The most distinctive residue of this site is an acidic one, an aspartate on a loop of the target, where a lysine from the binder's framework meets it in a salt bridge. The target is a CheW-like domain-containing protein from Nitrospira, and the sequence below may be only one domain of it. CheW proteins help couple chemoreceptors to a signaling kinase in bacteria. The binder is a nanobody of 115 residues.

Target sequence: MQLPCELPRLLSDGESEEKTPTGSWKACLVTVGGELFAIDLRHVREVFELDTITPVPGMPASLVGVANVRGTIVPLADLRRSLGVSPSTTPRYAVVVRHDAHQIGLLIDDVPEIRGMLPEDRLDPSGANQTGERALLSGLIQVENRVSGMLEIPALVASVEAATLEVSQSVKA

Starting nanobody: QVQLQESGGGLVQPGGSLRLSCAASGSTHRIFQMGWYRQPPGKQREWVATIIGSFYEFYADSVKGRFAISRDNAKNTVYLQMNDLKPEDTAVYYCNARRKHLLSWGQGTQVTVSS

In silico complex, binder last:
Amino acid sequence: MQLPCELPRLLSDGESEEKTPTGSWKACLVTVGGELFAIDLRHVREVFELDTITPVPGMPASLVGVANVRGTIVPLADLRRSLGVSPSTTPRYAVVVRHDAHQIGLLIDDVPEIRGMLPEDRLDPSGANQTGERALLSGLIQVENRVSGMLEIPALVASVEAATLEVSQSVKA
Amino acid sequence: QVQLQESGGGLVQPGGSLRLSCAASGSTHRIFQMGWYRQPPGKQREWVATIIGSFYEFYADSVKGRFAISRDNAKNTVYLQMNDLKPEDTAVYYCNARRKHLLSWGQGTQVTVSS
């Protein structure tokens, strides 16, 4: 009796075989101020619970300080104002994201959810029309009955790196 | 909660224009995310456009360049300007709004594009 190769019943262990369709990807779903956003999992390094934040004088308000993440100093960004989200919760976690050689922590409300996604779950892969502000969202995805913006990680990392460099140069004086 | 009422649908010739409105009532201040979906005859409901905050507009490829989503925060109303309409745009159009965990849908407005 052959159950395994085609059949969902064989796949009592076979769901692992179906979880990598062509073009599939994974999203790290986070909430910021109670609103849902997505991060391409390829940018995500780790998540940690906020404890001690070391403020750094001269940083913009969106950069709340730094944290020591297993020996690496990681700047922490609060995106609520930049994303236009009303404050409704206190962030309890940070998700560490990386682009090129640089890492930042993004303040989030709670532990993220990791979801497998299909290519068609990207509703607007070409990006957002935006007026007036730096583009923080790179696209839109569908998650079941929810729609969420995808965070533009390369741009976020670059902007935080630029801000930390300016502060470092200012304090030399 | 939030109740949504669409309006502005109707019969229009190919190449014509319509402007849909969706007014939200029972809301407090700003609804963070509003959007439009449509259900063509005999097909599944499909996404059309979404506006997030005041700055980010997203469009399905099939309508990009022809449709424009906008909102009036003072009236808690989202609009869909539909230009260069085609027979394949014929559908019932639904608006939705998300505020935190609550997703609300309107009852829909019929748009028919026919000679």

Both chains are numbered sequentially from their first residue, so the nanobody numbers do not follow an antibody scheme.

The aspartate is Asp124 of the target, and its partner is Lys64 of the nanobody. Around it, target Leu123, Leu137 and Leu140 offered a greasy surface to the binder's Trp47, Thr50, Ile52 and Phe58. A second patch lay on target strands, where Glu35 and Phe37 met binder Phe32, and Arg146 and Val147 met Arg98 and Gln33.

No measured affinities support what follows; the structures and the outcomes were both computed. Each trial altered the best design so far, called the parent sequence, and was compared with it.

## Trial 1: tyrosine 56 to asparagine

This change fell in CDR2. In the parent sequence, Tyr56 packed on target Ala128, Ala135 and Leu137, and its side chain hydrogen-bonded to the backbone of Arg134 and Leu136. With asparagine there, computed binding went up, and the variant became the new parent sequence. Asn56 kept only the packing on Leu137. Nearby, Glu57 lost a backbone-to-backbone hydrogen bond with Asn129, and Phe58 no longer packed on Ala128. The contacts do not explain the gain, since the model showed fewer of them.

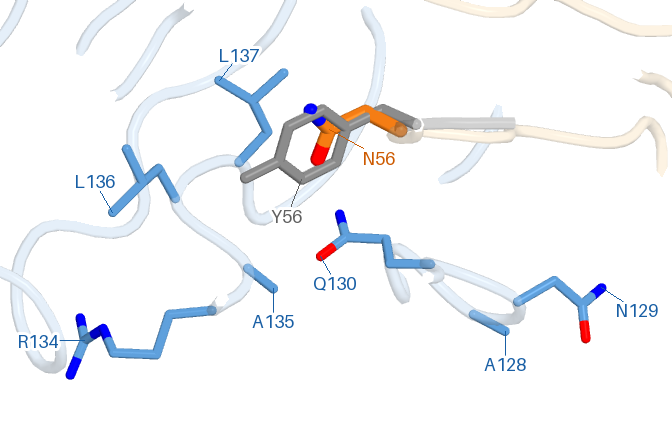
Tyrosine 56 to asparagine, with the old side chain in gray, the new one in orange, and target residues including Ala128, Arg134, Leu136 and Leu137 in blue. Only one of the repeated predictions is pictured each time, with dashes for its possible hydrogen bonds; the discussion ignores those that don't recur across predictions.

## Trial 2: asparagine 56 to glutamine

The same position was changed again, to a side chain with the same amide group but a longer reach. Asn56 had packed on target Leu137. The glutamine variant came out behind in the prediction, so the parent sequence stood. Gln56 still packed on Leu137 and added a side-chain hydrogen bond to that residue's backbone, while Phe58 lost its packing on Gly127. Size may be the issue, as the two bulkier side chains tried here, tyrosine and glutamine, both ranked below asparagine.

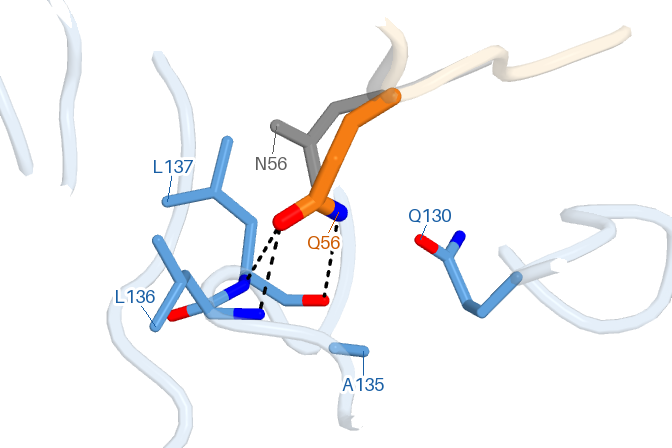
Asparagine 56 to glutamine, shown near target Gln130, Ala135, Leu136 and Leu137.

## Trial 3: isoleucine 52 to valine

Ile52, also in CDR2, packed on target Leu137. Valine is likewise greasy and branched, but one carbon smaller. The change was predicted to destabilize the complex by a large margin, and the parent sequence was kept. The model did not settle on a trustworthy placement for the variant, so its new contacts cannot be read. A likely reason is that valine filled less of the space against Leu137.

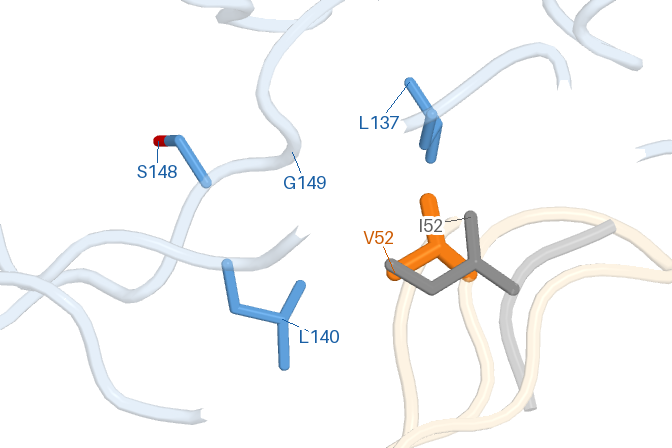
Isoleucine 52 to valine, shown near target Leu137, Leu140, Ser148 and Gly149.

## Trial 4: arginine 98 to tryptophan

Arg98, in CDR3, packed on target Arg146, which placed two positive charges close together. Replacing it with tryptophan left computed binding about level, and the parent sequence was retained. Trp98 also packed on Arg146, while Phe58 lost its contact with Gly127. Removing the like charge might have been expected to help, but the contacts do not show why no clear gain followed.

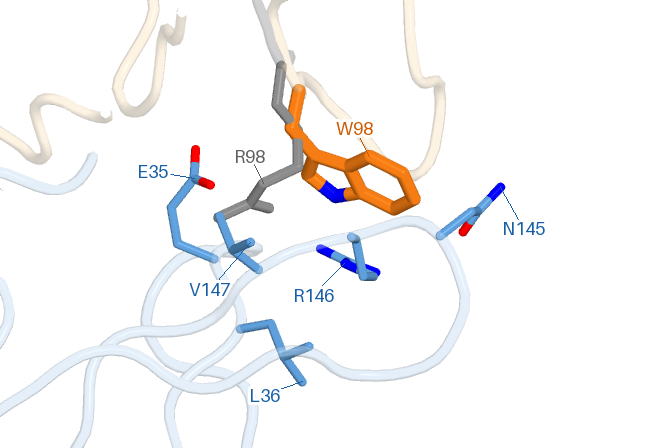
Arginine 98 to tryptophan, shown near target Glu35, Leu36, Asn145, Arg146 and Val147.

## Trial 5: phenylalanine 55 to glutamine

In the parent sequence, the CDR2 residue Phe55 reached the target through its own backbone, which hydrogen-bonded to Thr131. Glutamine at this position was expected to hurt, and the change was not carried forward. Gln55 held no lasting contact with the target. Phe58 again lost Gly127, and the backbone hydrogen bond from Tyr59 to Asp124 disappeared. Swapping a greasy side chain for a polar one may have unsettled this stretch of the loop, though that is only an inference.

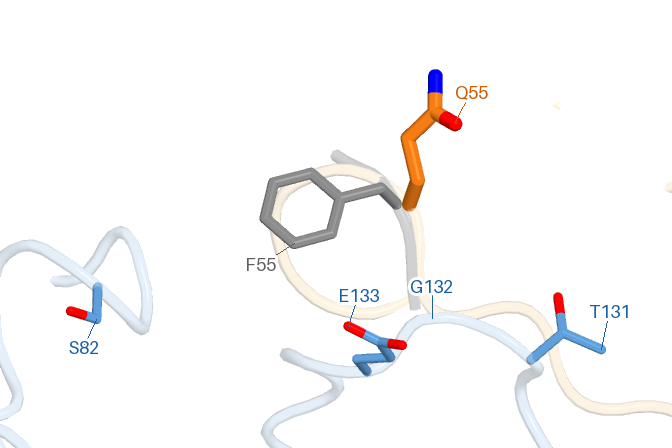
Phenylalanine 55 to glutamine, shown near target Ser82, Thr131, Gly132 and Glu133.

## Trial 6: phenylalanine 32 to lysine

Phe32, in CDR1, packed on target Glu35, Phe37 and Val85. Lysine brought a positive charge that could in principle have suited Glu35. Computed binding went down sharply, and the parent sequence remained in place. No reliable placement emerged for the variant, so nothing can be said about what Lys32 touched. The probable cost was the loss of an aromatic ring beside Phe37 and Val85.

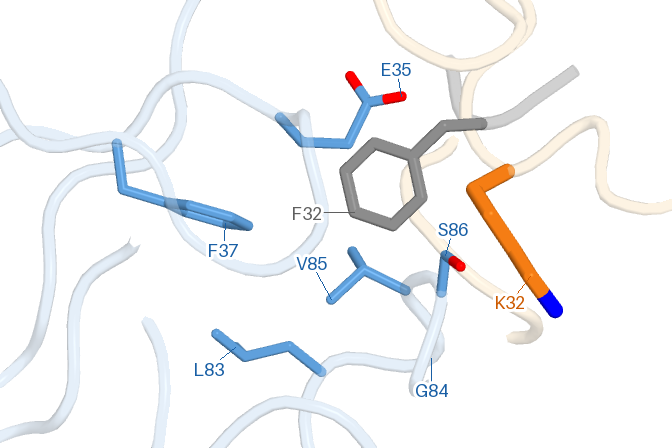
Phenylalanine 32 to lysine, shown near target Glu35, Phe37, Leu83 and Val85.

## Trial 7: glutamine 33 to tyrosine

Gln33, next along CDR1, made a side-chain hydrogen bond to the backbone of target Val147. With tyrosine in its place, the variant came out far ahead in the prediction and became the new parent sequence. The Tyr33 side chain hydrogen-bonded to the backbone of Leu36 and Gly149 and packed on Val147 and Ser148. Elsewhere, Phe32 gained packing on Leu83, Arg98 gained a hydrogen bond to the backbone of Val147 and moved out of its close approach to the charge of Arg146, and Leu103 now packed on Asn145. The backbone hydrogen bond from Tyr59 to Asp124 was lost. Tyrosine probably suited this spot because it offers both an aromatic surface and a polar hydroxyl.

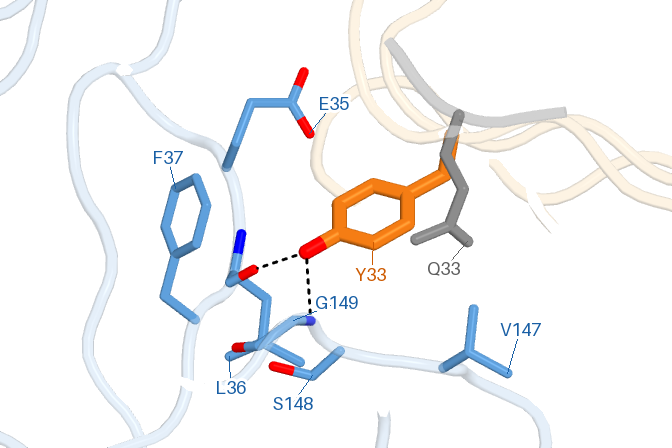
Glutamine 33 to tyrosine, shown near target Leu36, Val147, Ser148 and Gly149.

## Trial 8: leucine 103 to phenylalanine

Leu103, in CDR3, packed on target Asn145. Phenylalanine was predicted to destabilize the complex, and the parent sequence held. Phe103 packed on the same asparagine. Contacts even appeared elsewhere: binder Tyr37 hydrogen-bonded to Gln142, Ile52 packed on Leu140, and Asp61 hydrogen-bonded to Ser126. The contacts therefore do not account for the drop; the larger ring may simply have fitted less well.

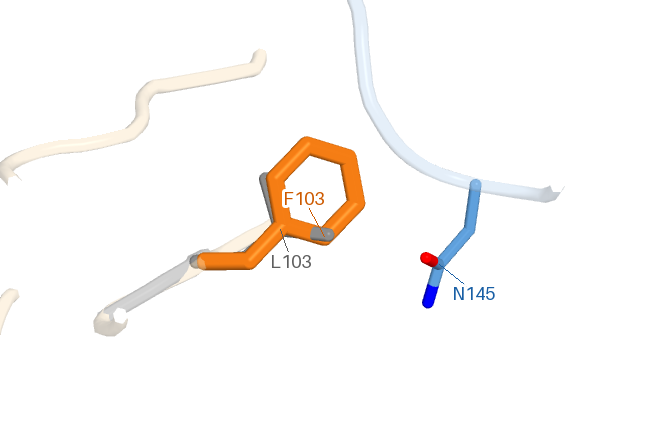
Leucine 103 to phenylalanine, shown near target Asn145.

## Trial 9: arginine 99 to lysine

Arg99, in CDR3, made only marginal contact with target Glu35. Lysine kept the positive charge, yet the variant came out far behind in the prediction and was set aside. Lys99 had no stable contact with the target. Ile52 gained packing on Leu140, and Phe58 lost Leu137. Since the charge was unchanged, charge alone cannot explain the result, and the contacts seem too slight to account for so large a loss.

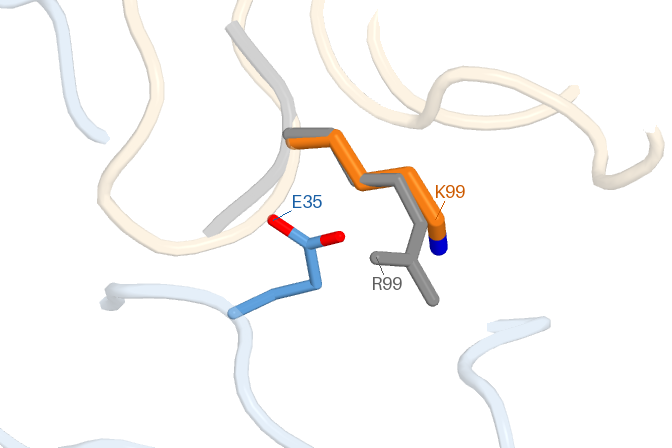
Arginine 99 to lysine, shown near target Glu35.

## Trial 10: asparagine 56 to serine

Position 56 was revisited, with Asn56 still packing on target Leu137. Serine is smaller but also polar. Computed binding was essentially unchanged, and asparagine stayed in the parent sequence. Ser56 packed on Gln130 instead. This fits the idea that a small polar residue is enough here.

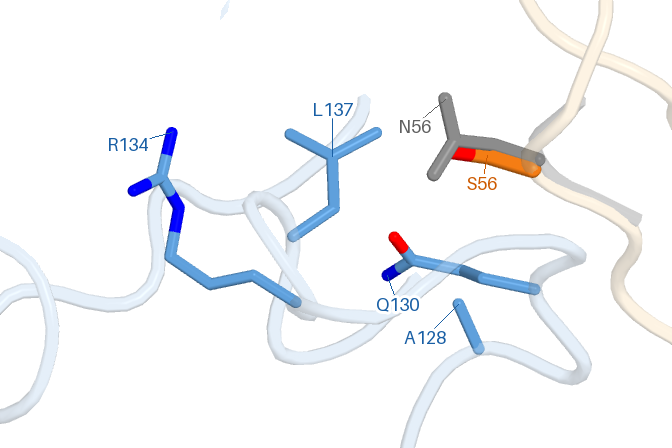
Asparagine 56 to serine, shown near target Ala128, Gln130, Arg134 and Leu137.

## Trial 11: phenylalanine 55 to glycine

By this point Phe55 had no steady contact with the target. Glycine removed its side chain altogether. The change was expected to hurt badly, and the parent sequence was left as it was. Gly55 touched nothing consistently either. Phe32 gained packing on Gly84, while Arg98 again came close to the like charge of Arg146. The direct contacts do not explain the loss; a CDR2 loop without this bulky side chain may have been less well held.

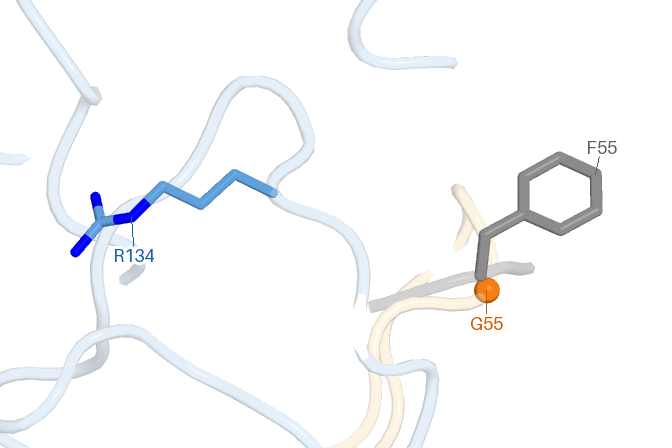
Phenylalanine 55 to glycine, shown near target Arg134.

## Trial 12: phenylalanine 32 to tyrosine and arginine 98 to glutamine

Two changes were made together. Phe32 packed on target Glu35, Phe37, Leu83 and Val85. Arg98 packed on Arg146, and its side chain hydrogen-bonded to the backbone of Val147. The pair was predicted to stabilize the complex, and it became the new parent sequence. Tyr32 kept all four packing contacts and added a side-chain hydrogen bond to the backbone of Leu83. Gln98 kept the hydrogen bond to Val147 and packed on both Val147 and Arg146. The added hydroxyl and the removal of a positive charge near Arg146 are both plausible reasons, but no trial separated them.

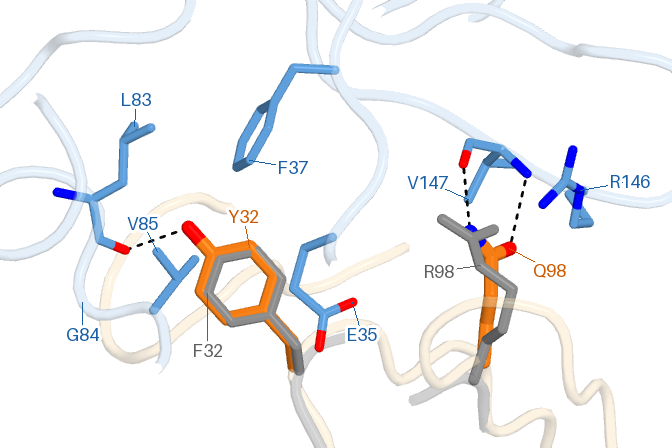
Phenylalanine 32 to tyrosine and arginine 98 to glutamine, shown near target Glu35, Phe37, Leu83, Val85, Arg146 and Val147.

## Trial 13: tyrosine 59 to asparagine

Tyr59, in CDR2, made a hydrogen bond to target Asp124 through its backbone. Asparagine produced no clear shift in computed binding, and the parent sequence was not altered. Asn59 made the same backbone hydrogen bond. Because the side chain was not the part making contact, its identity probably mattered little.

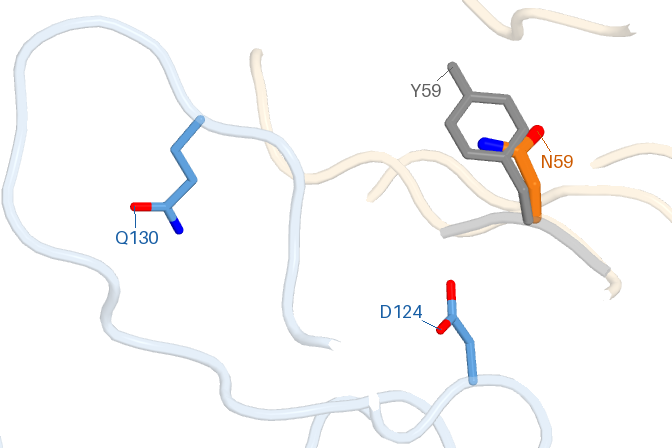
Tyrosine 59 to asparagine, shown near target Asp124 and Gln130.

## Trial 14: phenylalanine 55 to leucine and tyrosine 59 to serine

Two CDR2 residues changed at once. Phe55 had no steady target contact, and Tyr59 held its backbone hydrogen bond to Asp124. In the prediction the variant neither gained nor lost appreciably, so the parent sequence carried on. Leu55 packed on Arg134, and Ser59 kept the bond to Asp124, but Lys64 lost its hydrogen bond to Ser126. Leucine may have been tolerated because it is still greasy, though the paired change leaves that uncertain.

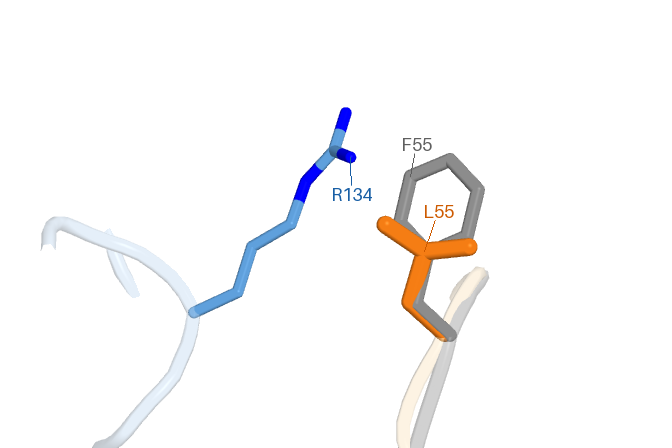
Phenylalanine 55 to leucine, from the paired change, shown near target Arg134.

## Trial 15: lysine 100 to arginine

Lys100, in CDR3, packed on target Gly34, and its backbone hydrogen-bonded to Glu35 and Arg146. Arginine gave a computed result on a par with the parent sequence, which was kept. Arg100 retained the packing on Gly34 and the backbone bond to Glu35, but not the one to Arg146. Keeping the positive charge and most of the contacts probably explains the small effect.

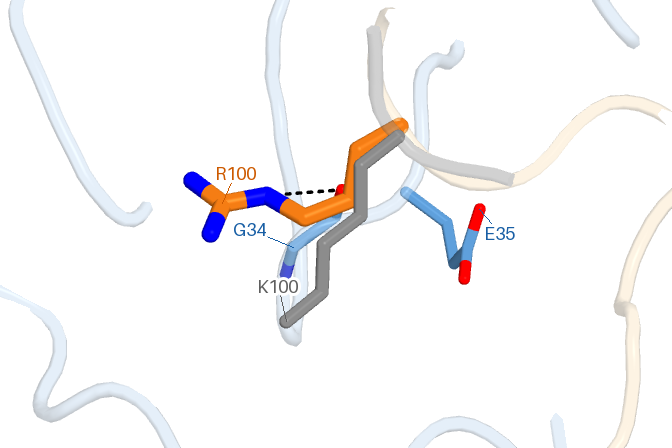
Lysine 100 to arginine, shown near target Gly34 and Glu35.

## What this target wants from a binder

The best design overall was the one from trial 12, carrying Tyr32, Tyr33, Asn56 and Gln98. It was predicted to bind far better than the starting nanobody.

Best design: QVQLQESGGGLVQPGGSLRLSCAASGSTHRIYYMGWYRQPPGKQREWVATIIGSFNEFYADSVKGRFAISRDNAKNTVYLQMNDLKPEDTAVYYCNAQRKHLLSWGQGTQVTVSS

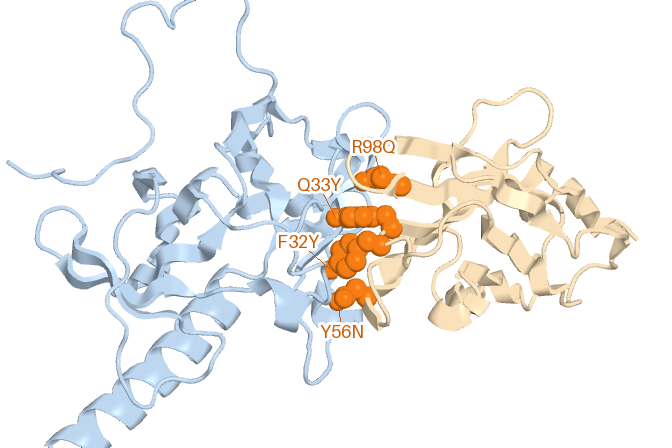
The whole complex of the best design, with the target in pale blue, the binder in pale orange, and the side chains that differ from the start as orange spheres.

The predictions favor an aromatic pair in CDR1. Tyrosine at 33 reached the backbone of Leu36 and Gly149 and had the clearest support of any single change. Position 32 wants a ring against Phe37, Leu83 and Val85, and lysine should be avoided there. Tyrosine looked good at 32, but its benefit was never separated from that of Gln98.

In CDR2, the predictions favor keeping isoleucine at 52, facing Leu137, and a small polar residue at 56. Position 55 appears to want a greasy side chain, with glutamine and glycine best avoided. Position 59 tolerated change, as its contact with Asp124 came from the backbone.

In CDR3, the predictions favor keeping Arg99 and Leu103, and a positive charge at 100 was sufficient. At 98, glutamine is a reasonable choice beside Arg146, with the same doubt as Tyr32. Trp47, Phe58 and Lys64 were never varied, but their modelled contacts around Asp124 and Leu140 are a reason to leave them alone.